Editing a nanobody against a DUF2796 protein

The surface this nanobody covers is mostly beta strand, with alanine and isoleucine set among acidic side chains, arginines and glutamines. It belongs to a DUF2796 domain-containing protein from Paraferrimonas sedimenticola. Every effect below reflects how a model rates a predicted interface, so structures and outcomes are computed, not measured.

The target: MVKLGSLKSVDKSNSTMQLFKILAVLSAGLFTHSAIACGNHDLAHMDMALEGQRLDISLSVPADSLVHAGHQDSHAAIATAKSLLEDPSQTFAIPANAQCQPVRVQPDWNDIDHKHADGHMHVDVTVRYQFTCDNPEQLTDVSVRLFEHFDALSKVKVQIIDQDSQHQMELNSDSANVALQAE

The starting nanobody: QVQLQESGGGLVQAGGSLRLSCAASGHTFRLLSMGWFRQAPGKEREFVGAISVFFGDTSYADSVKDRFTISRDNAKNTVYLEMNNLKPEDTAVYYCAASRSLRTIMNPDDPRLYWGQGTQVTVSS

Folding the sequences together gives this model.
């Protein structure tokens, strides 16, 4: 009898154990932490797919992560964020010997400059990056440069998909490198 | 190897709707590029639309744009073709196709494509 259906934990891959501990501490007191009701405003998601010479990246970032907390000049901050995210060299550091060239950058800004009554932008932006790499065997890792630019961003959950496996890791300002090969 | 199973075909009156399904196995679903083609009697197989499973981006032939929608369900490893406002000209065998490449599917003669068995759609007036 297969009553347990021990469910593929892959479906819940976005919620690793480490983030839950931090969020529990934060729930201690503020009605205005509408962030709990609206999701995590400081957590981005990134999917990476590797196939042959192709490296495809889908980045989803809460709009609130792109501006400083309490920042009043959001038009300028949003414009700066758009420029940084549209430049793959400002978003990622990729080993030069992999010879990766960006072939497509496609943002979806999803009306990012709209704020709700609680002072938050309740949308994610998505940016899709496609690279062709002449030497994909040299693509050993990718460093994420988002924490250099966005101090309101605390974490990035990364899912790495290749032909053999899917695996996950979590990045922060102290650990922003995505290892793509075991050796 | 990639295996594709279509379902959902049938007979429908003009102006009606159908949804086709294509379940994929034998390769990591999110690394597939998938698409739909159709072949009417006496005609060559023609492109209907495609989806990047990884990104979710879709593209369509001009003849079906605005009437057909392709979507995916990652949990079921399935791509759908929602066909609305069907016309007698839409009568054909519909084929699901897949590639193990992240490149968009467009050319039915690409020898790297994997094909489903096809499902008949008949639109009567």
């Amino acid at each position: 009898m297969v009553k347990l259906g021990s469910l593929k934990s892959v479906d819940k891959s976005n919620s690793t154990m480490q983030l839950f501990k931090i969020l529990a501490v934060l729930s201690a007191g503020l009605f205005t932490h509408s962030a709990i009701a609206c999701g995590n405003h400081d957590l981005a998601h990134m999917d990476m797919a590797l196939e042959g010479q192709r490296l495809d990246i889908s980045l989803s970032v809460p709009a609130d992560s792109l501006v400083h907390a309490g920042h009043q000049d959001s038009h300028a901050a949003i414009a700066t964020a758009k420029s940084l995210l549209e430049d793959p060299s400002q978003t990622f550091a990729i080993p030069a010997n992999a010879q990766c060239q960006p072939v497509r950058v496609q943002p979806d800004w999803n009306d990012i400059d709209h704020k709700h009554a609680d002072g938050h932008m309740h949308v994610d932006v998505t940016v899709r990056y496609q690279f062709t790499c002449d030497n994909p065997e040299q693509l050993t890792d990718v460093s994420v440069r988002l924490f250099e630019h966005f101090d309101a961003l605390s974490k990035v959950k990364v899912q790495i998909i290749d032909q053999d496996s899917q695996h996950q890791m979590e990045l922060n300002s102290d650990s922003a490198n995505v290892a793509l090969q075991a050796e | 190897q990639v295996q594709l199973q279509e379902s959902g075909g049938g007979l429908v009156q003009a102006g009606g709707s159908l949804r086709l399904s294509c379940a994929a196995s034998g390769h990591t679903f999110r690394l597939l590029s998938m698409g739909w083609f159709r072949q009417a009697p006496g005609k060559e197989r023609e492109f209907v639309g495609a989806i990047s499973v990884f990104f979710g981006d879709t593209s369509y032939a001009d003849s079906v744009k605005d009437r057909f929608t392709i979507s995916r369900d990652n949990a079921k490893n399935t791509v759908y073709l929602e066909m609305n406002n069907l016309k007698p000209e839409d009568t054909a065998v519909y084929y699901c196709a897949a590639s193990r490449s992240l490149r968009t599917i467009m050319n039915p003669d690409d020898p790297r494509l994997y094909w489903g068995q096809g499902t008949q759609v008949t639109v009567s007036s």

Numbering runs sequentially along each chain, with no antibody scheme. Edits are always to the binder, and each mutant is compared with its parent, the best design so far.

What does F54S do in CDR2? The mutant is expected to be a weaker binder. Phe54 lies across the target's Asp47, Met48, Ala49, Asp56, Ile57, Ser58 and Ile161. Serine is probably too small and polar to cover that patch, and the model cannot place the mutant reliably.

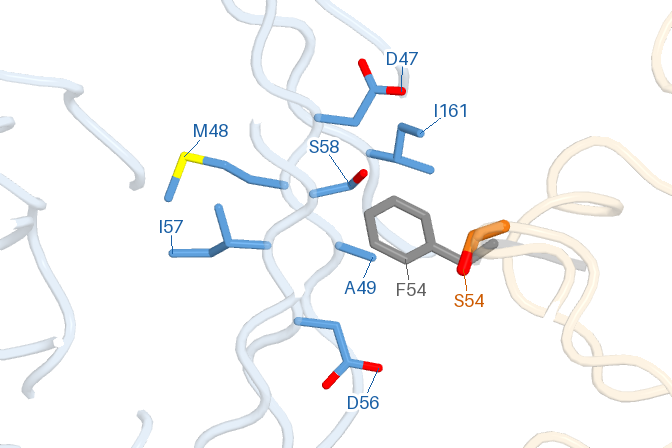
F54S laid onto the parent's pose near target Asp47, Ala49 and Ile161, with the old side chain gray, the new one orange and target residues blue. Here and below, any dashes link polar atoms that lie close in one sampled model; some don't hold up in repeat predictions, and the text doesn't count them.

How do F55N, R100N and L102R fare together? They rank worse, with an uncertain pose. In the parent, CDR2's Phe55 covers the target's Asp56 to Ser58, Arg128 and Gln130. In CDR3, Leu102 rests against target Glu51, Arg54 and Asp56, while Arg100 makes only glancing contact. Losing two greasy side chains may be the cost.

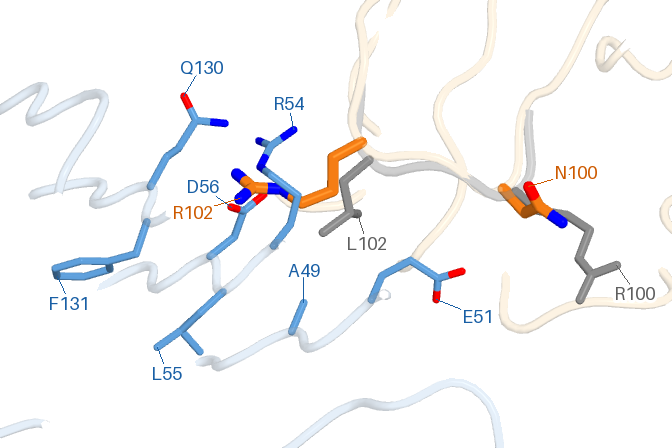
L102R and R100N laid onto the parent's pose near target Glu51, Arg54 and Asp56.

What about L31R in CDR1 with R103S in CDR3? The modelled interaction gets stronger, making this the parent. Leu31 sat against the target's Ala49, Ile161 and Asp162. Arg31 keeps Ile161 and adds a salt bridge to Asp47 and a hydrogen bond to Gln159, while position 103 stays marginal. The binder also moves, bringing its Phe55 onto target Arg104 and Gln106 and giving Phe54 a backbone hydrogen bond to target Arg128. Either edit could be responsible.

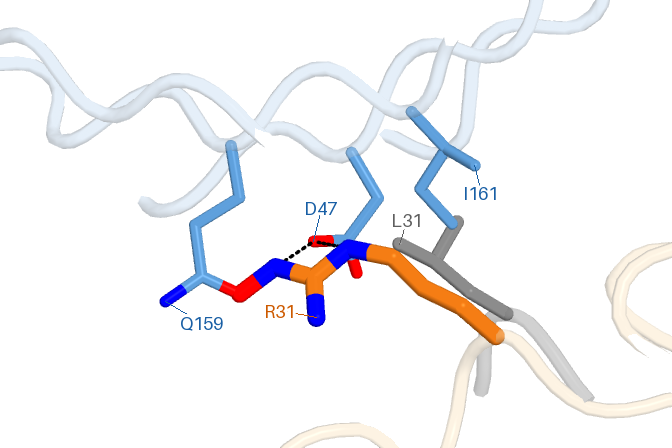
L31R near target Asp47, Gln159 and Ile161, with the old binder laid onto the new pose.

And F29G, R31P and L102F? This mutant ranks better and becomes the parent. Gly29 grazes the target's Gln166, and Pro31 gives up the arginine's contacts, so that salt bridge is dispensable here. Phe102 keeps leucine's target partners, Ala49, Glu51, Arg54 and Asp56, perhaps covering them more fully. As the binder resettles, its Leu32 reaches the target's hydrophobic Ala49 and Ile161.

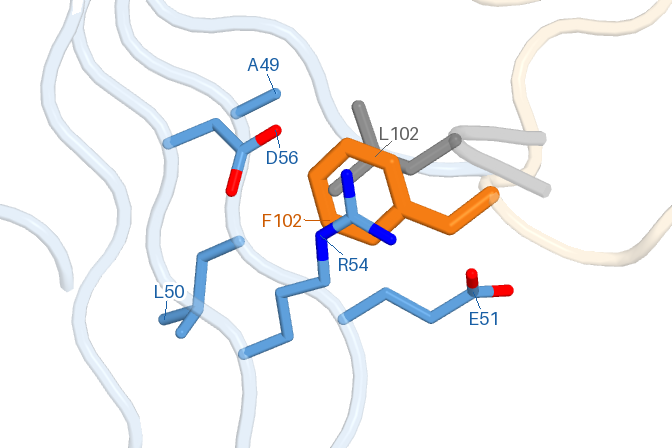
L102F beside target Ala49, Glu51, Arg54 and Asp56.

What comes of T28N, F55W and F102H? The set is predicted to be harmful. Asn28 leans on the target's Gln166, Trp55 keeps the old ring's contacts, and both Trp55 and His102 hydrogen-bond to target Asp56. But His102 loses Ala49, and the binder's Phe54 leaves Asp47. The new polar bonds may not repay the lost packing.

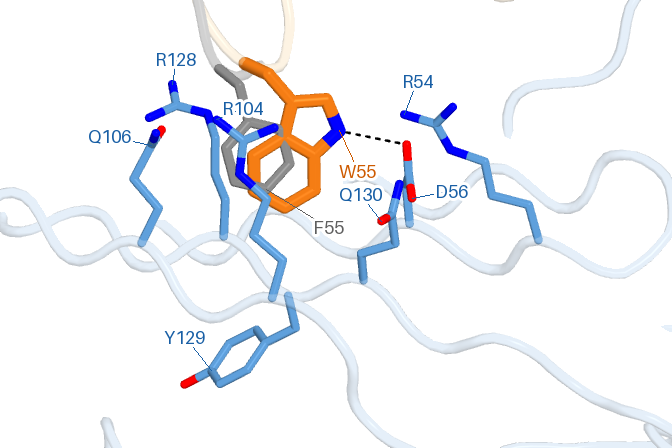
F55W near target Asp56, Arg104 and Arg128, with the old binder laid onto the new pose.

Where do F55I, D57S and R100G lead? They rank far worse, and no dependable pose emerges. Phe55 had covered the target's Arg104, Gln106 and Arg128 to Gln130, and CDR2's Asp57 had paired with Arg104. Removing both a flat ring and a negative charge from this basic patch probably matters more than losing peripheral Arg100.

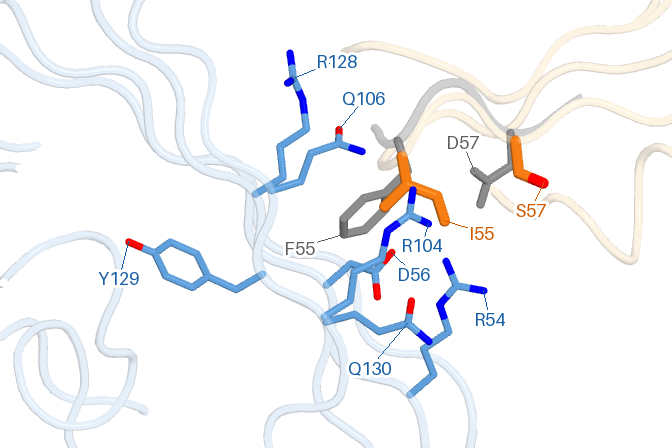
F55I and D57S laid onto the parent's pose near target Arg104, Gln106 and Arg128.

What happens with R30G and D57Y? A much weaker binder is expected, and its placement is unresolved. Each edit removes a salt bridge: CDR1's Arg30 to target Asp47, and Asp57 to target Arg104. Neither replacement carries a charge, though their separate costs are unknown.

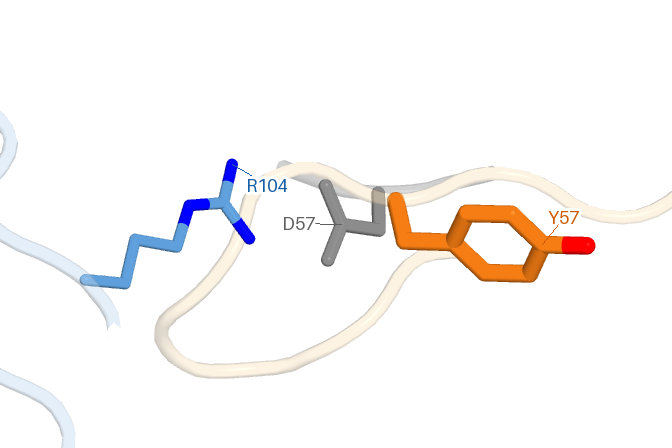
D57Y laid onto the parent's pose beside target Arg104.

How does D57Y do alongside F102Y? The modelled interaction again gets much weaker, with no trustworthy pose. Arg30 is intact this time, which points toward the lost bridge to target Arg104. Still, the added hydroxyl at 102 could also fit poorly near target Ala49 and Glu51.

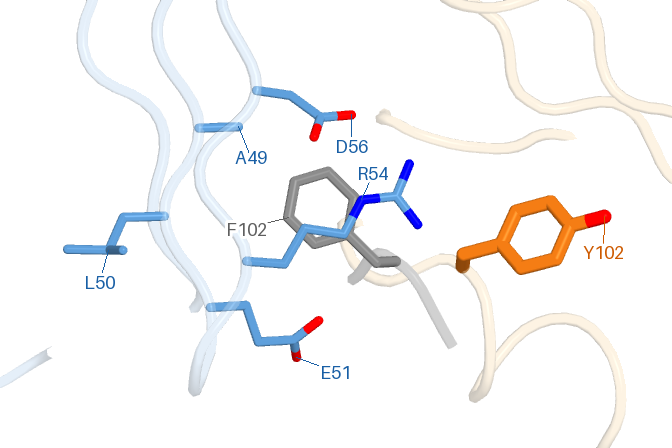
F102Y laid onto the parent's pose near target Ala49, Glu51, Arg54 and Asp56.

What is the effect of F54L with F55H? The pair is predicted to be very harmful, leaving the binder's position uncertain. The two phenylalanines had spanned the target from Ala49 to Arg128. Leucine is greasy but not flat, and histidine is flat but more polar, so they probably reproduce that broad cover poorly.

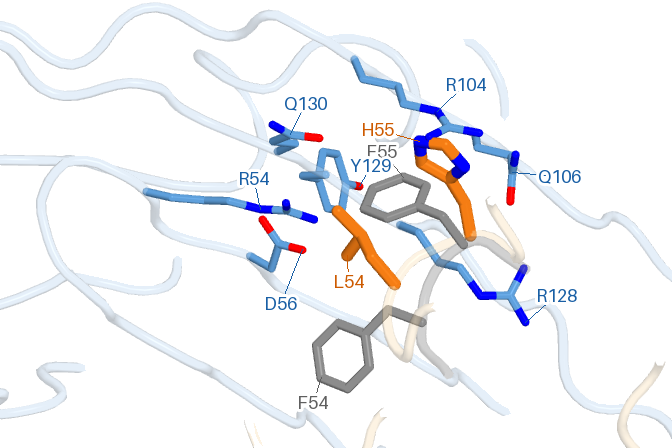
F54L and F55H laid onto the parent's pose near target Asp56, Arg104 and Arg128.

Does R112L in CDR3 matter? It ranks worse. Arg112 only brushes the target's Glu51 and Gln163, and leucine makes no lasting contact. A positive charge may help near this acidic area, but such faint contacts do not settle it.

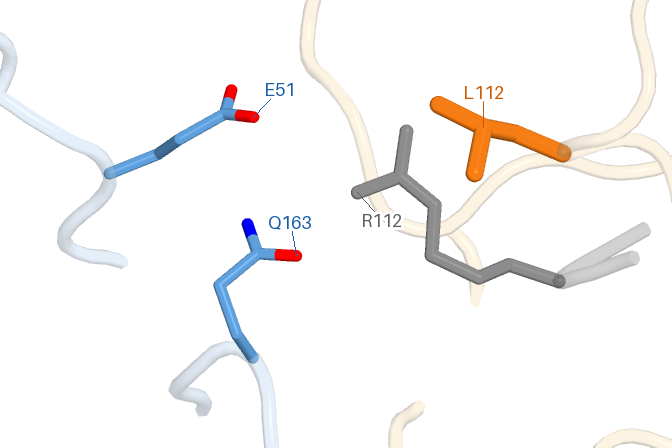
R112L near target Glu51 and Gln163.

What do S52G in CDR2 and T104L and I105R in CDR3 bring? The mutant is expected to be a stronger binder and takes over as parent. None of these positions consistently touches the target before or after. The binder sits differently, perhaps through altered loop shape, but the contacts do not explain the gain.

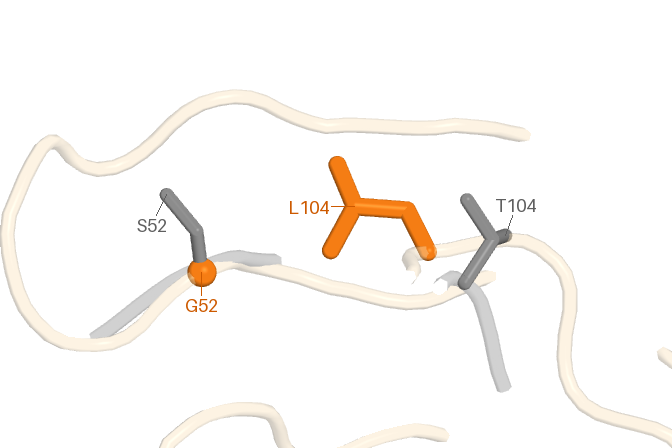
S52G and T104L, with no target residue close enough to draw.

What if G29F restores the original phenylalanine? The edit is predicted to be helpful and is kept. Both residues only skim the target's Gln166, yet the pose changes. The larger, less flexible residue may steady CDR1. The earlier gain that included F29G therefore need not have come from glycine.

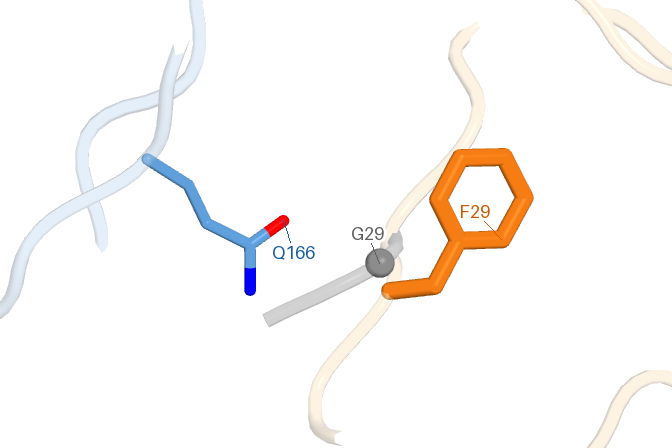
G29F beside target Gln166.

How about F29Y, R30L and F102D? They rank far worse, without a credible pose. Arg30 had bridged to the target's Asp47, lain against Ile161 and bonded through its backbone to Gln166. Leucine cannot make the bridge, and Asp102 would put negative charge near target Glu51 and Asp56. Both are plausible causes, and Tyr29's share is unknown.

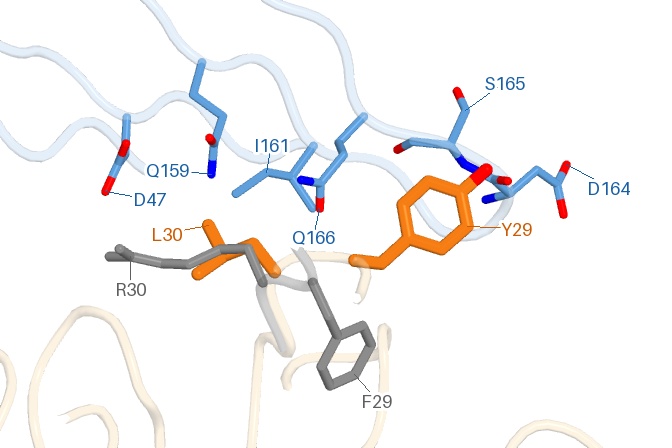
R30L and F29Y laid onto the parent's pose near target Asp47, Ile161 and Gln166.

What follows from T28S, F29Q and R112Y? The modelled interaction gets weaker. Thr28 had hydrogen-bonded to the target's Gln166 through backbone and side chain, whereas Ser28 hardly reaches it. Gln29 now rests there, and Tyr112 is out of contact. The lost bonds may outweigh a new one from the binder's Arg100 to the backbone of target Gln163.

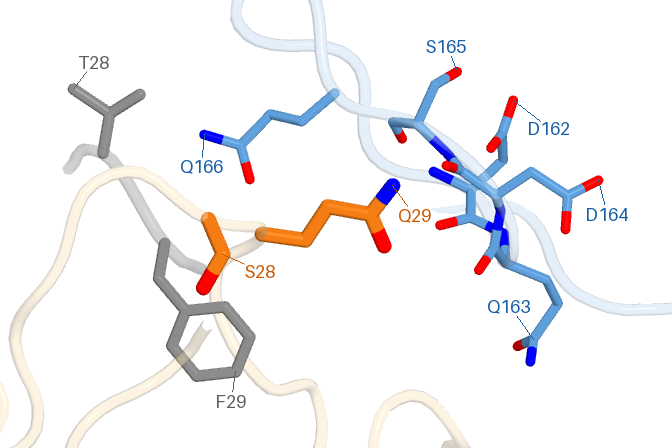
F29Q and T28S beside target Asp162 to Gln166.

How do F29G, P31V and N107S turn out? The mutant is expected to be a much weaker binder. None of these positions makes firm contact before or after. However, the binder's Thr28 and Arg30 lose their backbone bonds to target Gln166, and Leu32 leaves target Ile161. This fits the idea that positions 29 and 31 shape CDR1 for their neighbours.

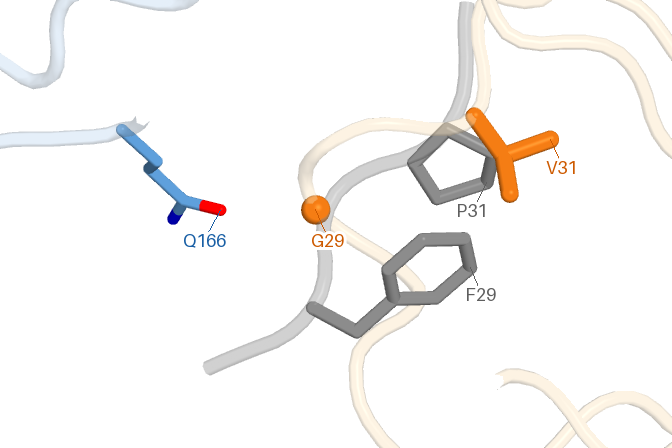
F29G and P31V near target Gln166.

What about F102R with R112K? They rank far worse. Arg102 forms salt bridges with the target's Glu51 and Asp56, and Lys112 forms one with Asp164. But Arg102 also approaches the like-charged target Arg54 and swaps packing against Ala49 for a backbone hydrogen bond. A neutral ring may suit this mixed-charge patch better.

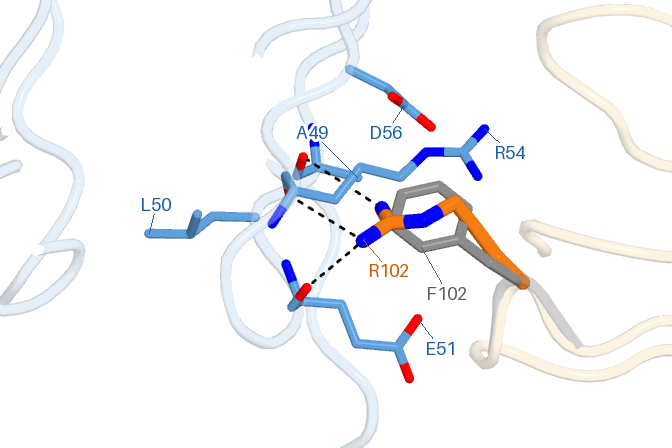
F102R among target Glu51, Arg54 and Asp56, with the old binder laid onto the new pose.

The best design overall is the G29F mutant, which ranks far better than the start and has a confidently predicted interface. Its net edits are L31P, S52G, L102F, R103S, T104L and I105R.

Its sequence: QVQLQESGGGLVQAGGSLRLSCAASGHTFRPLSMGWFRQAPGKEREFVGAIGVFFGDTSYADSVKDRFTISRDNAKNTVYLEMNNLKPEDTAVYYCAASRSFSLRMNPDDPRLYWGQGTQVTVSS

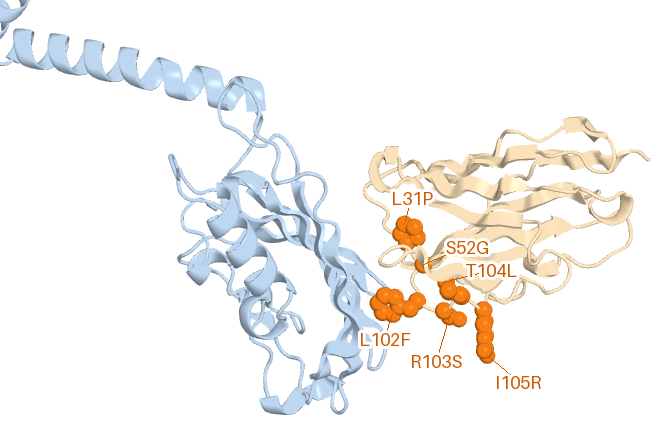
The whole final complex, with the target pale blue, the binder pale orange and side chains that differ from the start as orange spheres.

The predictions favor a binder that lays neutral rings across the target's strands: Phe54 over Ala49 and Ile57, Phe55 over Arg104 and Arg128, and Phe102 between Ala49 and Arg54. The binder's Leu32 adds greasy contact with target Ala49 and Ile161. Around these, the favored polar pairs are binder Arg30 with target Asp47, Asp57 with Arg104, Thr28 with Gln166 and Ser101 with Glu51. Much of this rests on combined edits, and only Phe54, Phe29 and Arg112 are supported by single ones.

The predictions argue against shrinking the rings, removing either salt bridge or putting a charge at 102. They also favor keeping Phe29 and Arg112, although neither makes much contact. Extra hydrogen bonds and salt bridges are no guarantee of a better prediction, particularly when they come at the expense of packing.